Researcher: The target is an HTH hxlR-type domain-containing protein from the Terrabacteria group, with this sequence: MADRHTRVTVNGTSSQEGDCEPDSNVCGLRDVLDRIGDTWSVLVIIQLRLHGRRRFGQLLRSVEGISQRMLTVTLRRLQRDGLISRTVLDTSPPQVEYALTGTGESLTVVLRQLVDWATDNRESIAAARRRWDRGADTPTHSL

The starting binder is this nanobody: QVQLQESGGGLVQAGGSLRLSCAASGNYPSDYGTGWYRQAPGKEREFVAAIKGGDRTKYADSVKGRFTISRDNAKNTVYLQMNSLKPEDTAVYYCASGLLMYWGQGTQVTVSS

Modeller: All structures and outcomes here are computed, and none is measured by experiment.

Researcher: The first round puts phenylalanine in place of Pro29 in the binder's CDR1, numbering sequentially along each chain. Is this variant a stronger or weaker binder than the starting template?

Modeller: Stronger, by prediction, and it becomes the template. Pro29 rests against the target's Thr119 and Arg122, whereas the phenylalanine has no lasting contact in this model. The binder's Tyr102 also stops packing against Thr119, so the contacts do not explain the gain.

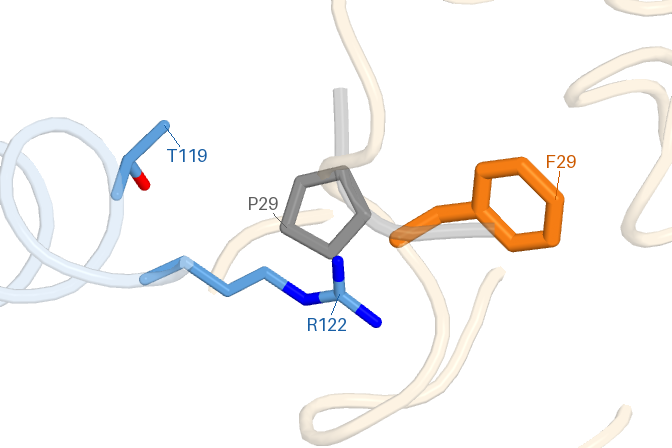
Phenylalanine (orange) in place of Pro29 (gray), with the target's Thr119 and Arg122 in blue. These views use one predicted model apiece and draw its polar contacts as dashes; only those that persist from model to model count as bonds in the text.

Researcher: With aspartate in place of Ser30 in CDR1 and phenylalanine in place of Met101 in CDR3, how does affinity compare with the template's?

Modeller: The variant is predicted to outperform it by far, and both mutations are carried forward. Ser30 only grazes the target's Arg122, and the aspartate finds no steady partner. Met101 lies against the target's Ile46, Leu111 and Arg112, with a backbone hydrogen bond to Arg112. Phenylalanine loses that bond but extends the packing to Arg49 and Val115. Elsewhere in the binder, Leu100 gains a backbone hydrogen bond to target Arg49, Tyr102 packs against target Thr119 again, and Leu99 leaves target Ile46. A broad ring probably suits this largely nonpolar patch, though the effects of the two mutations cannot be separated.

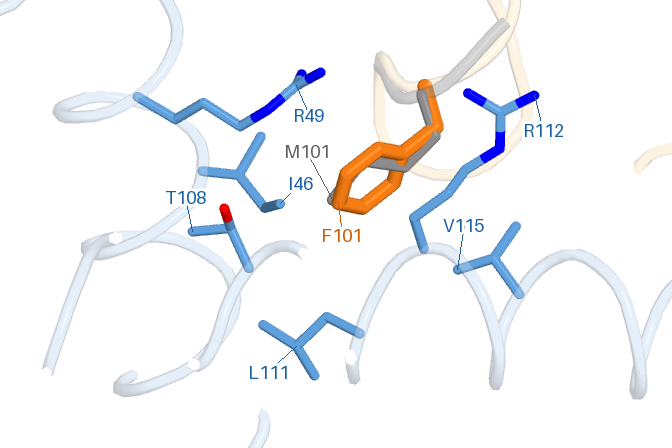
Phenylalanine in place of Met101, among the target's Ile46, Arg49, Leu111, Arg112 and Val115.

Researcher: Is binding better with arginine in place of Leu99 in CDR3, or not?

Modeller: It is predicted to be far worse, so the template stays. Leu99 sits against the target's Val115, while the arginine variant cannot be placed reliably. A long, charged side chain may be hard to accommodate beside that nonpolar residue.

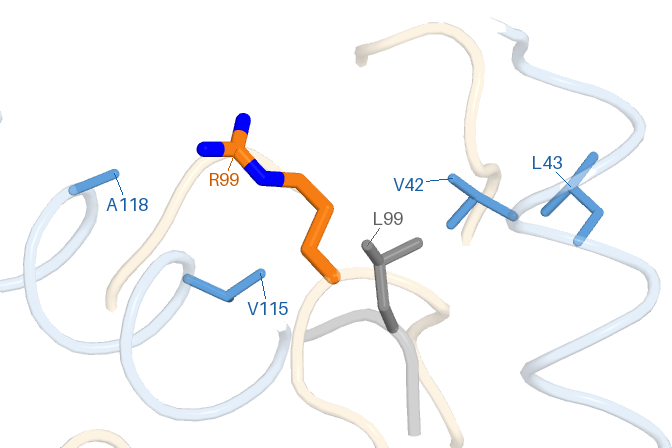
Arginine in place of Leu99, with the target's Val42, Leu43, Val115 and Ala118.

Researcher: Does glycine in place of Leu100, also in CDR3, make a stronger or weaker binder?

Modeller: Much weaker, as modelled, and leucine is kept. Leu100 packs against the target's Ile46 and makes the backbone hydrogen bond to Arg49. Glycine only brushes target Arg49 and Leu50. The binder's Tyr37 also loses target Leu50, and its Leu99 loses target Val115. Removing the side chain and freeing the backbone may loosen the whole loop.

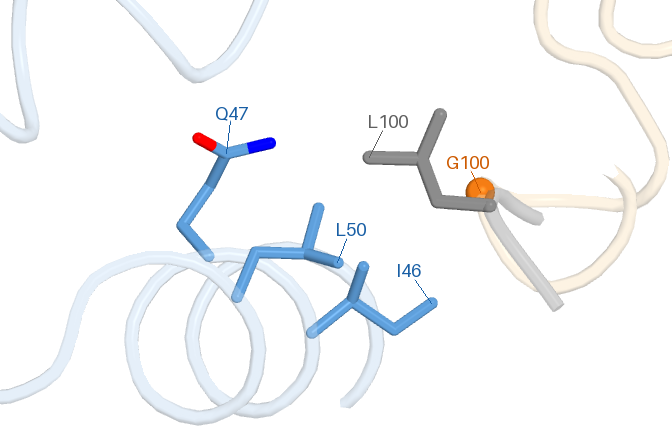
Glycine in place of Leu100, with the target's Ile46, Gln47 and Leu50.

Researcher: How does arginine in place of Lys58 in CDR2 compare with the template in affinity?

Modeller: It outperforms the template in the predictions and takes over that role. Lysine lies against the target's Glu64 and hydrogen-bonds to the backbone of target Arg61. Arginine gives up that bond, keeps the packing and forms a salt bridge with Glu64. Its broad, positive guanidinium group probably meets the carboxylate more readily.

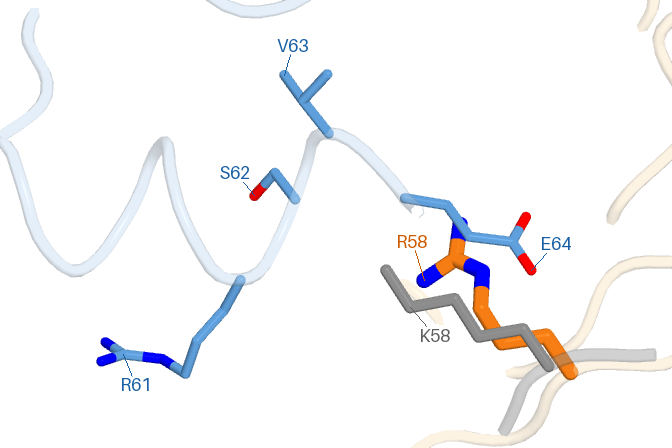
Arginine in place of Lys58, beside the target's Arg61, Ser62 and Glu64.

Researcher: Is binding better with leucine in place of Phe29 in CDR1?

Modeller: No, it is computed to be worse, and Phe29 stays. In the current template, Phe29 makes a backbone hydrogen bond to the target's Arg122. Leucine packs against that arginine instead, and the salt bridge between binder Lys52 and target Glu64 disappears. Those lost polar contacts may matter, but the link to this side chain is unclear.

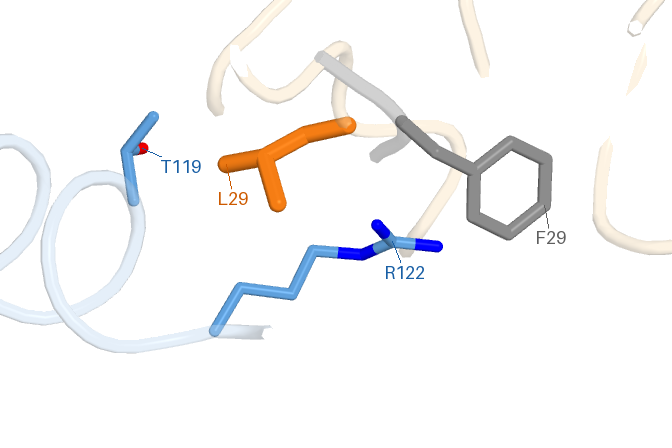
Leucine in place of Phe29, with the target's Thr119 and Arg122.

Researcher: Is the binder stronger or weaker with glycine in place of Leu99?

Modeller: Far weaker, by prediction, so the mutation is dropped. Leucine's packing against the target's Val115 is gone, and glycine makes only a glancing contact with target Ile46. The loop seems to need a side chain here, for nonpolar contact or to hold its shape.

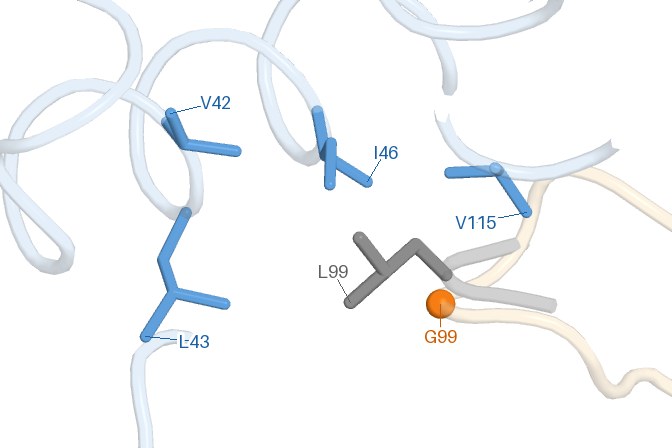
Glycine in place of Leu99, with the target's Val42, Leu43, Ile46 and Val115.

Researcher: This round combines proline in place of Tyr32 in CDR1 with threonine in place of Arg58 in CDR2. How does its affinity compare?

Modeller: Predicted affinity falls far short of the template's, and neither mutation is kept. Tyr32 rests on the target's Leu43, while proline holds no steady contact. Threonine still touches target Glu64 but has no charge for a salt bridge. The binder shifts: its Glu44 gains a hydrogen bond to target Gln58, its Tyr28 leaves target Thr119, and its Leu100 loses the bond to target Arg49. Either mutation, or both, could be responsible.

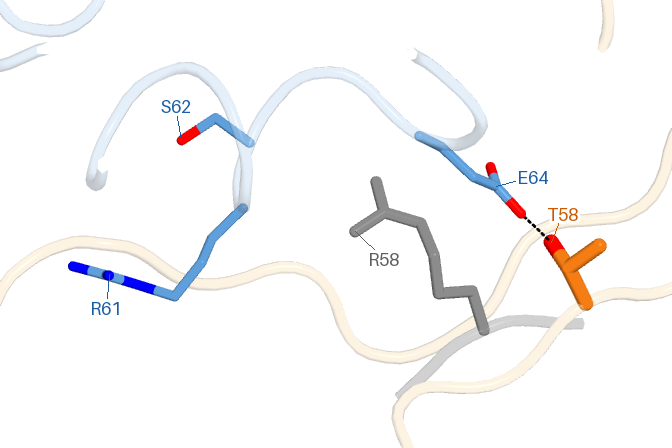
Threonine in place of Arg58, with the target's Arg61, Ser62 and Glu64.

Researcher: Does asparagine in place of Phe29 improve binding, or not?

Modeller: Predicted binding is about unchanged, and the template stays. The backbone hydrogen bond to the target's Arg122 gives way to a faint touch. Since a small polar residue does about as well as phenylalanine, neither the ring nor that bond appears essential. The contacts leave open why leucine fares worse.

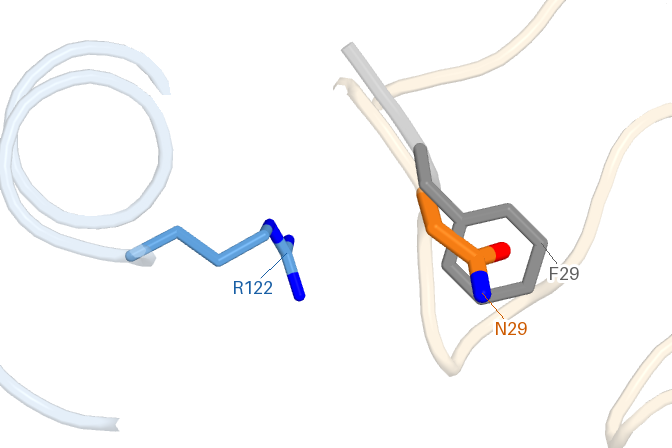
Asparagine in place of Phe29, near the target's Arg122.

Researcher: With alanine in place of Phe101 in CDR3, is the binder stronger or weaker?

Modeller: It is expected to be much weaker, so Phe101 remains. The ring touches the target's Ile46, Arg49, Leu111, Arg112 and Val115, and without it no trustworthy binding arrangement emerges. This suggests an anchor spanning two target helices, a reach that alanine's methyl group lacks.

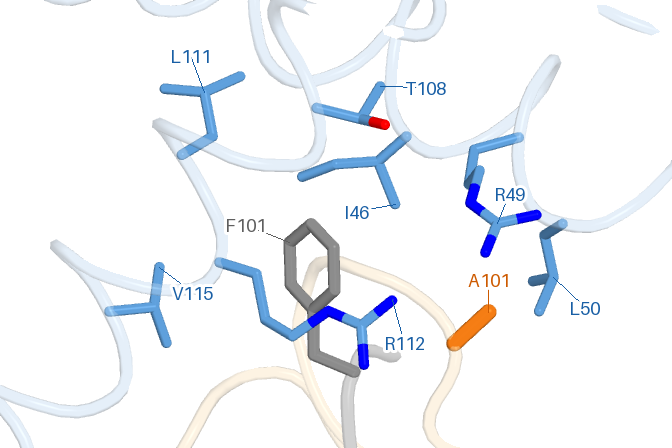
Alanine in place of Phe101, with the target's Ile46, Arg49, Leu111, Arg112 and Val115.

Researcher: I would like to know how tryptophan in place of Leu99 compares with the template in affinity.

Modeller: It falls short in the predictions and is set aside. Tryptophan keeps leucine's contact with the target's Val115 and adds Val42 and Ile46. Touching more residues need not mean fitting better, and the bulky ring may sit awkwardly here.

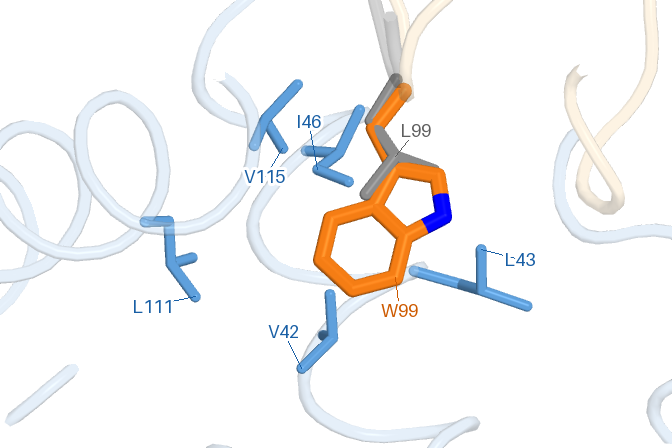
Tryptophan in place of Leu99, with the target's Val42, Ile46 and Val115.

Researcher: Is binding better with aspartate in place of Leu100?

Modeller: No, it is modelled as worse, and Leu100 stays. Aspartate preserves the backbone hydrogen bond to the target's Arg49 but loses the packing against Ile46, a poor partner for a charged group. The loss is milder than with glycine, perhaps because the backbone bond and neighbouring contacts survive.

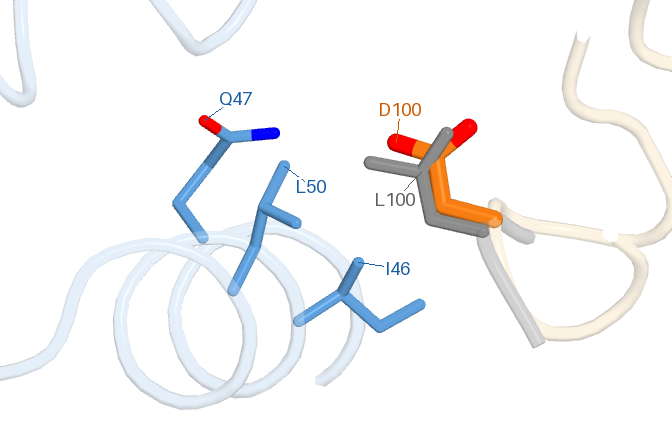
Aspartate in place of Leu100, with the target's Ile46, Gln47 and Leu50.

Researcher: Take asparagine in place of Tyr32 in CDR1, together with isoleucine in place of Gly98 in CDR3. Stronger or weaker?

Modeller: Far weaker, as computed, and the template is unchanged. Asparagine loses tyrosine's contact with the target's Leu43. Gly98 just skims target Val115, whereas isoleucine packs against target Thr119. The binder's Gln1 and Phe101 gain backbone hydrogen bonds to target Asp120 and Arg112 respectively, but its Leu99 comes away from Val115. Both the missing ring and crowding of CDR3 are plausible causes, and this round cannot distinguish them.

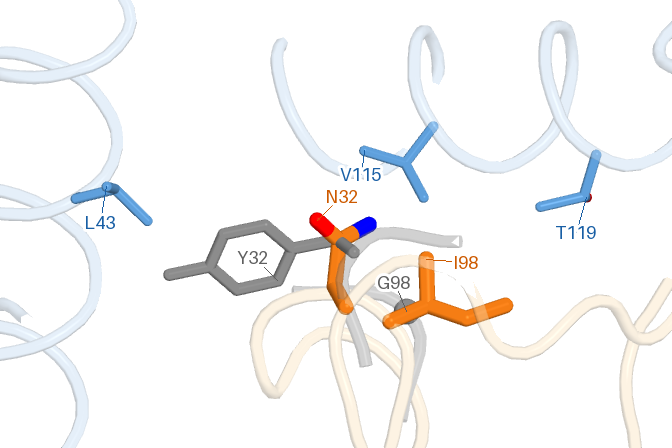
Isoleucine in place of Gly98 and asparagine in place of Tyr32, with the target's Leu43, Val115 and Thr119.

Researcher: How does affinity with phenylalanine in place of Leu99 compare with the template's?

Modeller: It is predicted to fall short, so leucine stays. The ring packs against the target's Leu43 and Ile46 instead of Val115, and binder Arg58 loses its salt bridge with target Glu64. As with tryptophan, an aromatic side chain finds nonpolar partners but apparently fits less well.

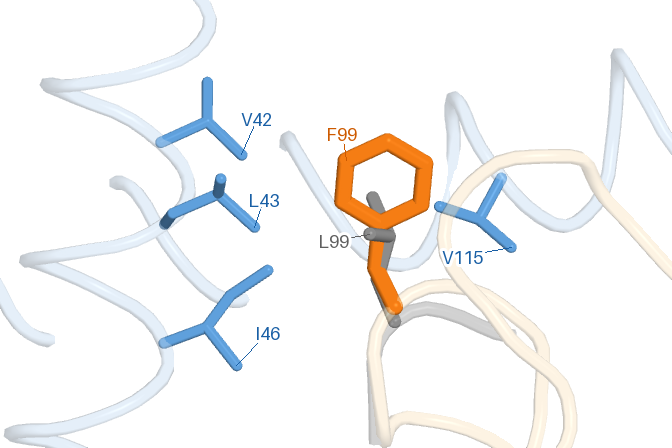
Phenylalanine in place of Leu99, with the target's Val42, Leu43, Ile46 and Val115.

Researcher: Is binding better with tyrosine in place of Asn27 in CDR1, or not?

Modeller: It is about the same by prediction, and Asn27 is retained. Asparagine scarcely reaches the target's Glu123. Tyrosine settles against target Thr119, while the binder's Tyr28 moves from Thr119 to target Arg122. One ring seems to take over the other's job with no net benefit.

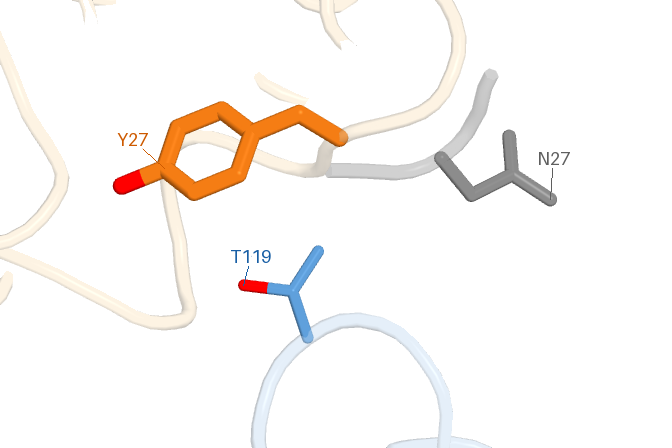
Tyrosine in place of Asn27 beside the target's Thr119, with the old binder laid onto the new pose.

Researcher: With tyrosine in place of Phe29 in CDR1 and leucine in place of Tyr102 in CDR3, is the binder stronger or weaker?

Modeller: Much weaker in the predictions, and neither mutation goes forward. Tyr29 trades the backbone bond to target Arg122 for packing. Tyr102 lies against the target's Arg112 and Val115 and hydrogen-bonds to Asp116 and Thr119, whereas leucine only grazes target Leu50 and Arg112. The binder moves, bringing its Gln1 onto target Arg112 and its Val2 into backbone bonds with Arg112 and Asp116. Its Tyr28 and Arg58 lose their packing, and its Glu44 loses a salt bridge with target Arg54. Losing Tyr102's ring and hydroxyl is a plausible cause, but that mutation is not tested alone.

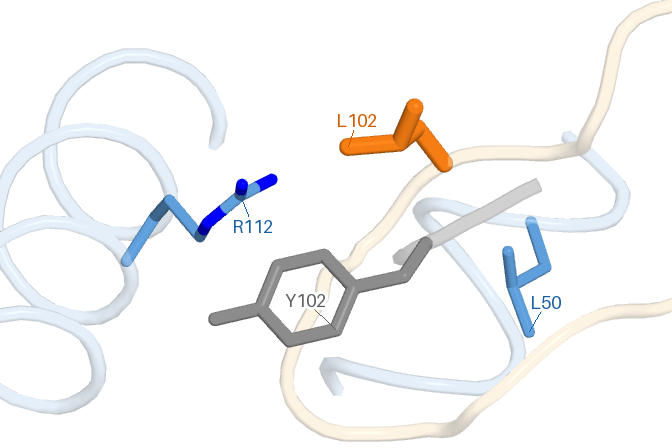
Leucine in place of Tyr102 near the target's Leu50 and Arg112, with the old binder laid onto the new pose.

Researcher: How does isoleucine in place of Leu99 compare with the template in affinity?

Modeller: It is predicted to fall far short, and the template stands. Leucine contacts the target's Val115, but the isoleucine variant has no dependable placement. The two residues match in size and are both nonpolar, so shape is the likely issue: isoleucine branches right next to the backbone and may distort the loop.

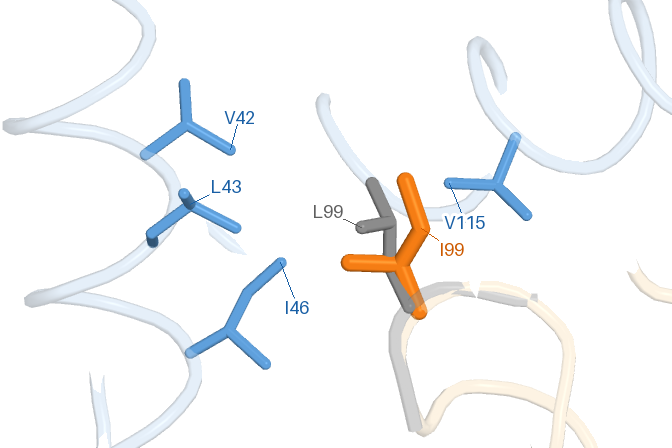
Isoleucine in place of Leu99, with the target's Val42, Leu43, Ile46 and Val115.

Researcher: Which design is best overall?

Modeller: The one with phenylalanine in place of Pro29, aspartate in place of Ser30, arginine in place of Lys58 and phenylalanine in place of Met101. It is predicted to bind far better than the start, with moderate confidence in the interface. Its sequence is: QVQLQESGGGLVQAGGSLRLSCAASGNYFDDYGTGWYRQAPGKEREFVAAIKGGDRTRYADSVKGRFTISRDNAKNTVYLQMNSLKPEDTAVYYCASGLLFYWGQGTQVTVSS

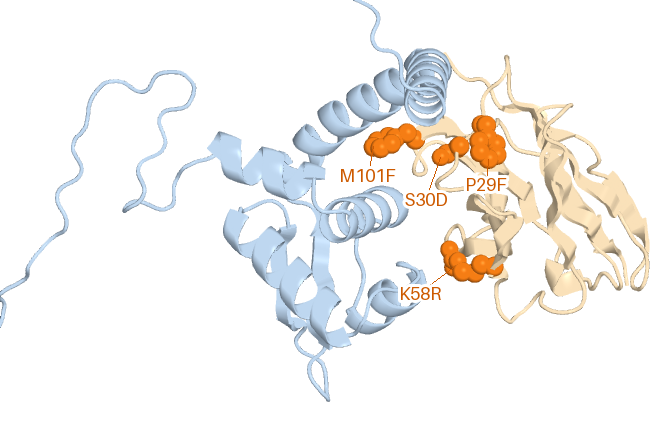
The final complex, with the target pale blue, the binder pale orange and the side chains that differ from the start as orange spheres.

Researcher: What does this target want from a binder?

Modeller: The predictions favor a closely fitting, nonpolar CDR3 across the target helices bearing Ile46 and Val115. That means leucine at binder position 99, leucine at 100 with its backbone bonded to target Arg49, and a broad ring such as phenylalanine at 101. The binder's Tyr102, Tyr32 and Gly98 look worth keeping, though the evidence comes only from paired mutations.

Around that core, arginine is favored at binder position 58, joining Lys52 in pairing with target Glu64. In the binder's framework, Tyr37 and Trp103 cover target Leu50 and Glu44 pairs with target Arg54, although no round tests them. Binder positions 27 and 29 allow some variety, but proline and leucine at 29 fare worse than phenylalanine.

The predictions argue against glycine at 99 or 100, arginine at 99, aspartate at 100 and a small side chain at 101. They also discourage treating nonpolar residues as interchangeable, since tryptophan, phenylalanine and even isoleucine all fall short of leucine at 99.